Sequence variants of a nanobody against a DUF1327 domain-containing protein

The starting design is a nanobody (VHH) that lies across a helix of the target, a DUF1327 domain-containing protein, and the loop and strand leading into it.

Target sequence: MTKNYELIVKGTRNFENKVTVILTLQDKERFAGEIFDLNINLERLEGAGLDYYEVTAVKHAKQFLRDLAEKI

Starting design: QVQLVESGGGLVQAGGSLRLSCAASGFISDDDDMAWFRRAPGKEREFVAAIVWRRGSTFYTDSVKGRFTISRDHAKNTVSLQMNSLRPEDTAVYYCATEEGASYFQYWGQGTRVTVSA

Predicted structure:
């Protein structure tokens, strides 16, 4: 079965003690299938690389979306 | 709530090895990270390594890659840090930490001291 949606990392922003990862929810079956963006703010961890922040942000975005669906 | 207890610290000569262990009491969500941090005297706490609890994906700070290995044991509810080829600059108090559903390490152990002598 083919997945219809994915979260795509668009970029990151660094400011003070935070790393913001910008994600887009994409519908892979639609022309111009971007649905919405999510900004995930992570605490800066001295020594952690970009790969950590990107994977962590996607993980937390998924949890946020699950929790939101339960509440609306 | 998660409580974390580290063990395995000590004094070791440069080039030696130590294995740190962190026992967790309480539930760790599948998507939470467990991590090791360290604080050297006069320095800010720094990230050392992390593992995603269920998936097992690992991350390391550059200075320890190839020398340290993080692993987890679901049956024992523990995370371990195998530290090989130790250097004096690895001397620090090592802390175990875990996330709770956010981009934020909420629970911390008390730390275990590692001293690497020249």
């Amino acid at each position: 079965m083919t997945k219809n949606y994915e979260l795509i990392v668009k970029g990151t922003r660094n400011f003070e003690n935070k790393v913001t990862v910008i994600l887009t929810l994409q519908d892979k079956e639609r022309f111009a299938g971007e649905i919405f963006d999510l900004n995930i703010n992570l605490e800066r961890l001295e020594g952690a690389g970009l790969d950590y922040y990107e994977v962590t942000a996607v993980k937390h975005a998924k949890q946020f979306l699950r929790d939101l669906a339960e509440k609306i | 709530q998660v409580q974390l207890v580290e063990s395995g610290g000590g004094l070791v000569q440069a080039g030696g090895s130590l294995r740190l262990s962190c026992a967790a009491s309480g539930f760790i969500s599948d998507d939470d990270d467990m991590a090791w941090f360290r604080r050297a005297p006069g320095k800010e706490r720094e990230f050392v390594a992390a593992i995603v609890w269920r998936r097992g994906s690992t991350f390391y700070t550059d200075s320890v890659k190839g020398r340290f290995t993080i692993s987890r044991d679901h049956a024992k509810n523990t995370v371990s840090l195998q530290m090989n080829s130790l250097r004096p600059e690895d001397t620090a108090v090592y802390y175990c930490a875990t996330e709770e559903g956010a981009s934020y390490f909420q629970y911390w152990g008390q730390g275990t001291r590692v001293t690497v002598s020249a």

All structures and outcomes here are computed rather than measured, so real binding may differ. Numbering is sequential along each chain, not an antibody scheme.

Binder framework residues F37, F47 and T61 meet the target's L45–A48 loop, joined by F105 of CDR3. Along the helix, binder F59 of CDR2 rests on target D51, Y52 and V55, while binder D31, D33 and E99 gather around target K59.

1. What does R54S/A102G, in CDR2 and CDR3, do to the starting design? Predicted binding is far weaker, and the variant is dropped. Binder R54 has no steady target contact beforehand, and A102 makes a backbone hydrogen bond to target H60. The variant cannot be placed reliably, so the contacts do not reveal which mutation is responsible.

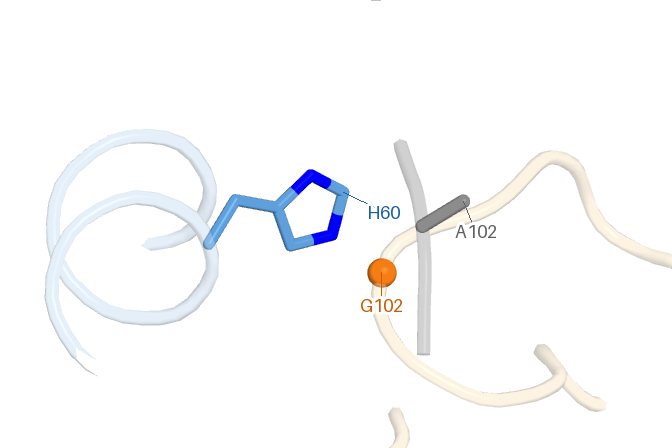
A102G beside target H60, with the old side chain gray, the new one orange and the target's residues blue. Here and below, any dashes link polar atoms that lie close in one sampled model; the text counts only contacts that most of the models share.

2. How does W53D/Y104D, exchanging aromatics for aspartates in CDR2 and CDR3, compare? It outperforms the start in silico and becomes the best design so far. Where binder Y104 only grazes target E43, D104 lies against it, hydrogen bonds to its backbone and forms a salt bridge with target K18, perhaps offsetting the like charges. Binder D53 just brushes the helix, V52 gains contact with target Y52, and D31 loses its packing on target K59. Either mutation could supply the gain.

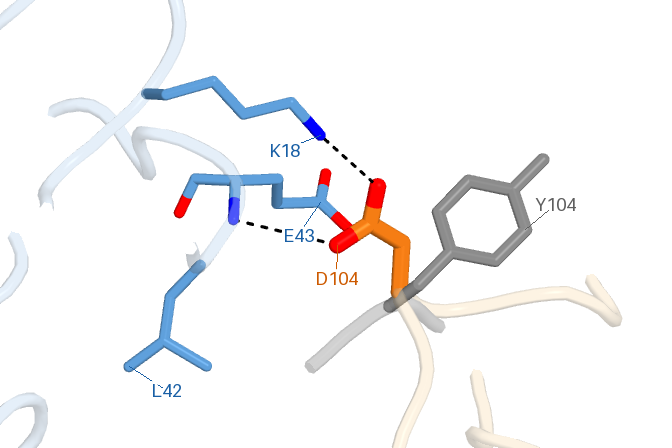
Y104D with target K18, L42 and E43.

3. What follows from S103N/D104L in CDR3? Predicted binding is about the same, and the pair is not kept. Binder position 103 skims target H60 either way. L104 stays against target E43 but gives up the hydrogen bond and the salt bridge to target K18, while binder A102 loses packing on the helix. Relief of the repulsion with E43 may balance these losses.

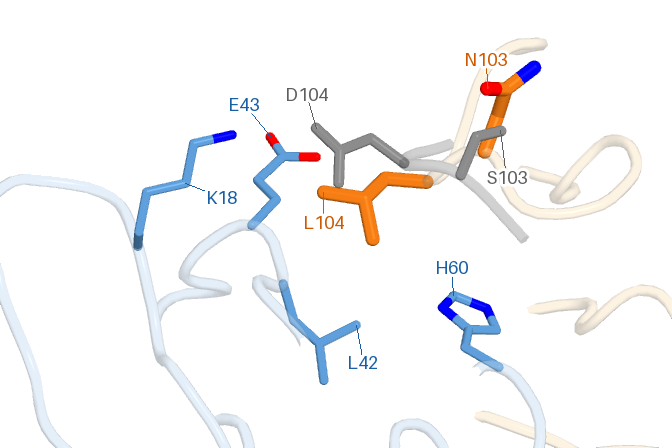
S103N/D104L with target K18, L42, E43 and H60.

4. What if CDR3 takes arginines through D104R/F105R? The modelled interface deteriorates sharply, and no dependable binding arrangement emerges. The mutations remove the acid paired with target K18 and the ring covering target L45. A positive charge plausibly suits neither a lysine neighbour nor a hydrophobic patch, though the effects cannot be separated.

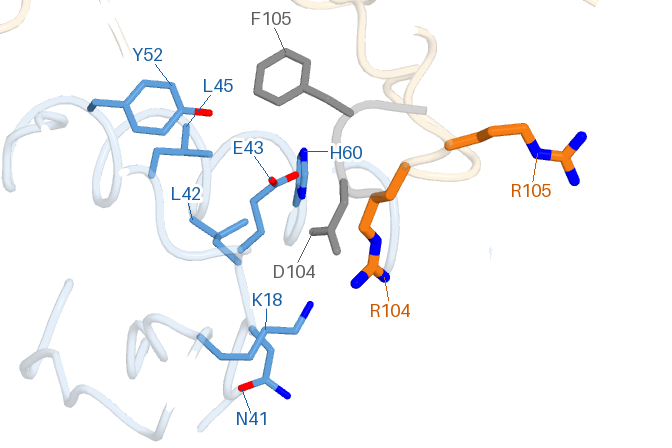
D104R/F105R laid onto the earlier design's pose, with target K18, N41, L42, E43, L45, Y52 and H60.

5. How does D33E/A102G, in CDR1 and CDR3, fare? It is predicted to strengthen binding, and both mutations are carried forward. Binder position 33 trades a salt bridge with target K59 for packing and a hydrogen bond with target Y52. G102 replaces alanine's packing on target H60 and Q63 with a backbone hydrogen bond to H60, and binder D31 and V52 gain helix contacts. Since glycine is acceptable here, the loss in variant 1 may stem from R54S or the different background.

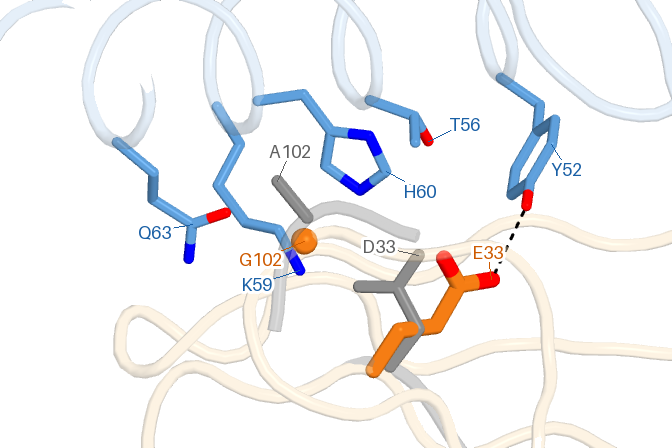
D33E/A102G with target Y52, T56, K59, H60 and Q63.

6. What is the effect of D31L/D104E, in the same loops? This variant underperforms the best design so far in silico. Binder E104 keeps the salt bridge to target K18 and the packing on target E43. L31, however, loses the aspartate's packing and backbone hydrogen bond with target K59. That seems the likelier cost, even though binder E33 picks up a salt bridge to the lysine.

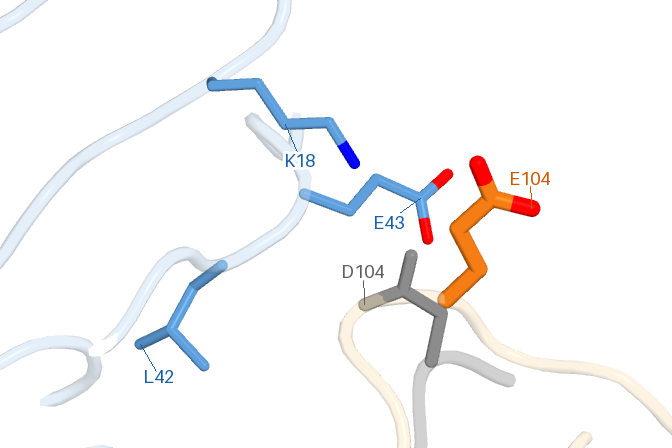
D104E with target K18, L42 and E43.

7. What happens when E33A alone shortens this CDR1 side chain? The modelled interface improves, making this the best design so far. Binder A33 gives up glutamate's contacts with target Y52 and scarcely reaches target K59, and binder V52 also loses some packing. The contacts do not explain the gain. One possibility is that an acid here costs more to strip of water than its interactions repay.

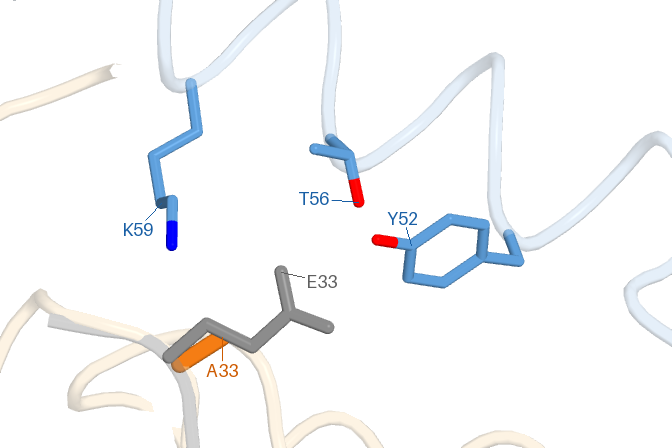
E33A with target Y52, T56 and K59.

8. Where does E99V/F105W in CDR3 leave the design? Predicted binding is much weaker. Binder W105 still covers target L45 and adds a backbone hydrogen bond to target E43. V99 cannot reproduce glutamate's salt bridge to target K59 or its hydrogen bond to target H60, and binder D31 and D104 also lose contacts. Removing the acid is the more probable cause, although it is not tested alone.

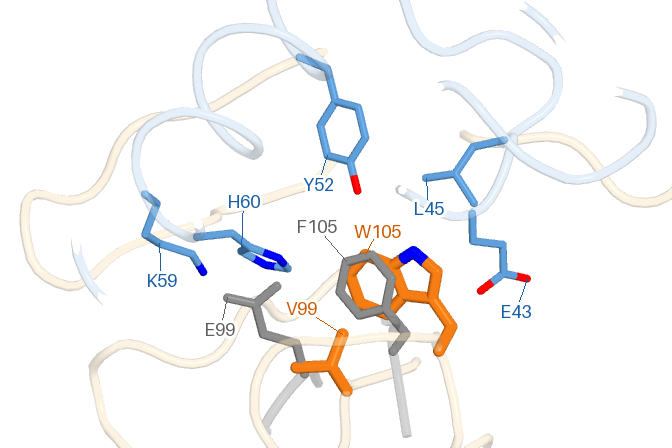
E99V/F105W with target E43, L45, Y52, K59 and H60.

9. How does CDR3 respond to G102A/F105L? The pair is predicted to weaken binding and is set aside. Binder A102 presses on target H60 and Q63, with its backbone hydrogen bond going to Q63 instead of H60. L105 only grazes target L45, where phenylalanine packs against it. The thinner hydrophobic contact, the altered hydrogen bond or both may account for the result.

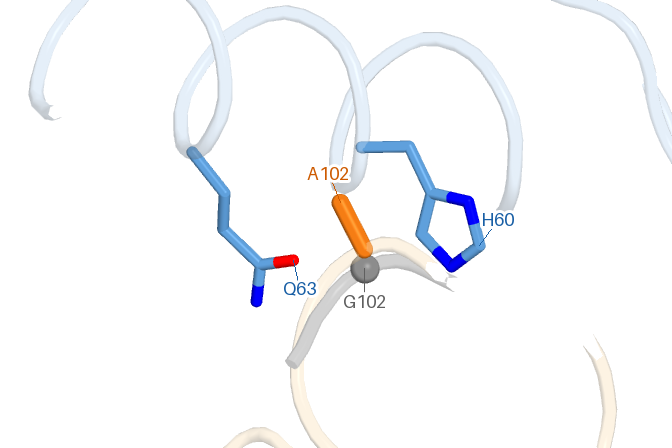
G102A with target H60 and Q63.

10. What comes of S57R/D104G, in CDR2 and CDR3? It performs about equally in silico, so the best design so far stands. Binder R57 reaches target V55, whereas serine has no steady contact. G104 lets go of target E43, and at target H60 binder G102 loses its hydrogen bond while E99 gains packing. Gains and losses may cancel, or D104 may contribute little, which would also fit variant 3.

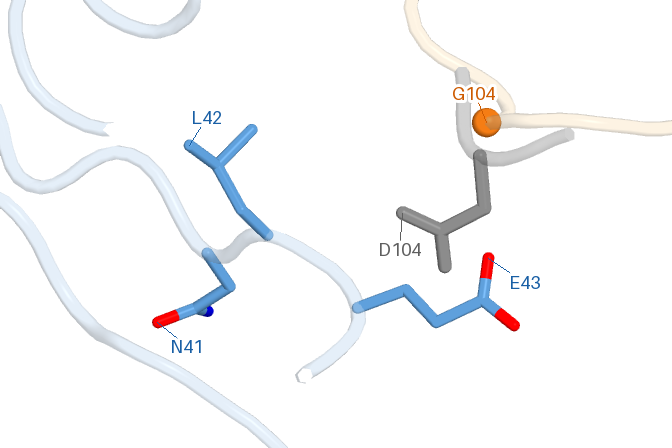
D104G with target N41, L42 and E43.

11. What does D31S in CDR1 do by itself? The modelled interface is essentially as good as before, and the mutation is not retained. Binder S31 loses the packing on target K59 but preserves the backbone hydrogen bond, while binder E99 gains packing on target H60. Set beside variant 6, this suggests that the backbone contact matters more than the charge at position 31.

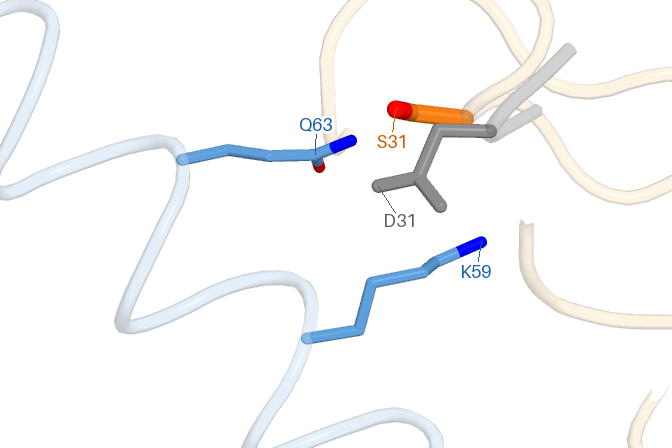
D31S with target K59 and Q63.

12. What about placing rings in CDR3 with E99Y/S103H? This variant underperforms by a wide margin in silico and has no trustworthy placement on the target. Binder S103 makes only slight contact beforehand, whereas E99 engages target K59 and H60. Tyrosine, like valine, cannot form the salt bridge, which again points to position 99, though histidine's bulk may contribute.

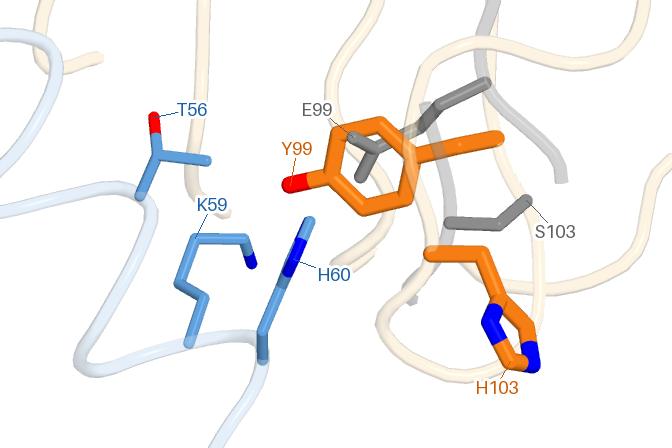
E99Y/S103H with target T56, K59 and H60.

13. How do the CDR3 leucines of G102L/F105L perform? Predicted binding is far weaker. Binder L102 lies against target H60, Q63 and F64 but lacks glycine's backbone hydrogen bond, while L105 maintains contact with target L45. Variant 9 differs only in having alanine at 102 and loses less, so a larger side chain there appears costly despite its added contact.

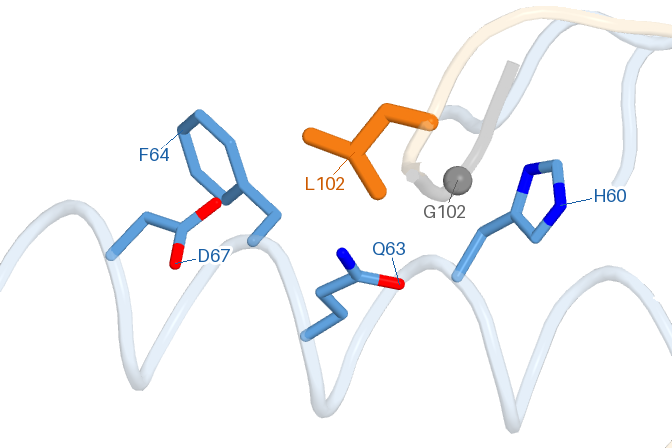
G102L with target H60, Q63, F64 and D67.

14. What results from D31L/F105S, in CDR1 and CDR3? The modelled interface deteriorates severely, leaving the nanobody's position uncertain. A small polar serine is unlikely to cover target L45 as binder F105 does, and leucine at 31 has already lost the contact with target K59 in variant 6. Both mutations may play a part.

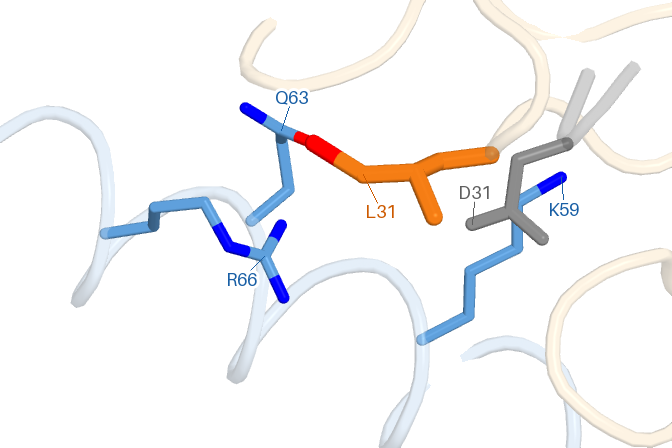
D31L with target K59, Q63 and R66.

15. How does D31G/F59L, in CDR1 and CDR2, turn out? It is predicted to weaken binding greatly, with no reliable complex to inspect. Leucine may be unable to match the flat face that binder F59 lays over target D51, Y52 and V55. Glycine could also loosen the binder backbone that hydrogen bonds to target K59.

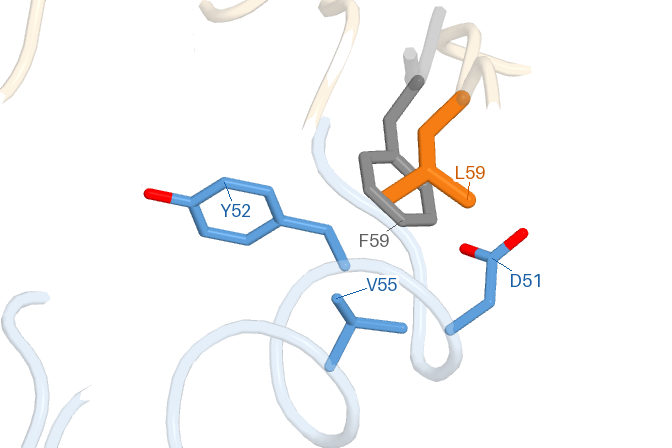
F59L with target D51, Y52 and V55.

16. What changes with F59R/G102Y, in CDR2 and CDR3? The variant falls far short of the best design so far in silico. Binder R59 keeps phenylalanine's partners and adds a salt bridge to target D51. Y102 retains the backbone hydrogen bond and spreads over target H60, Q63, F64 and D67. These contacts leave the loss unexplained, though partial burial of arginine or crowding at 102 is conceivable.

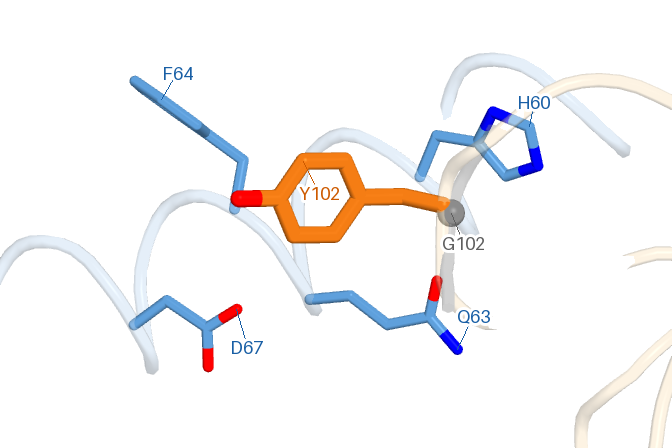
G102Y with target H60, Q63, F64 and D67.

The best design overall is variant 7, which carries D33A/W53D/A102G/Y104D relative to the start. Its predicted binding is far stronger than the starting design's, and its interface is modelled with moderate confidence.

Final design: QVQLVESGGGLVQAGGSLRLSCAASGFISDDDAMAWFRRAPGKEREFVAAIVDRRGSTFYTDSVKGRFTISRDHAKNTVSLQMNSLRPEDTAVYYCATEEGGSDFQYWGQGTRVTVSA

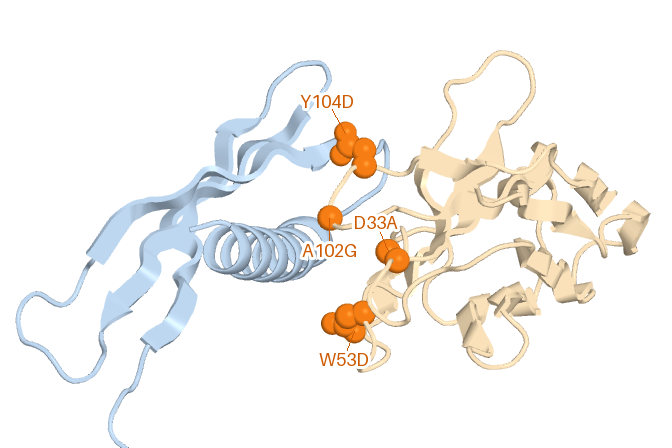
The final complex, with the target pale blue, the binder pale orange and side chains that differ from the start as orange spheres.

Against this target, the predictions favor an aromatic surface beside a well-placed acid. Binder F37, F47 and F105 cover target L45, binder F47 and T61 hydrogen bond to the target loop's backbone, and binder F59 lies over target D51, Y52 and V55. Binder E99 supplies the acid for target K59 and H60. The framework positions are never varied, and the evidence for F59, E99 and F105 comes from paired mutations.

Elsewhere on the binder, the predictions favor small residues: alanine over glutamate at 33, glycine at 102, and aspartate or serine at 31, where the backbone hydrogen bond to target K59 persists. Position 104 appears more tolerant, with aspartate, leucine and glycine found in comparable designs. The changes to avoid, judging by variants with weaker predicted binding, are removing the acid at 99, adding bulk at 102, placing leucine at 31, and giving up the aromatic ring at 59 or 105.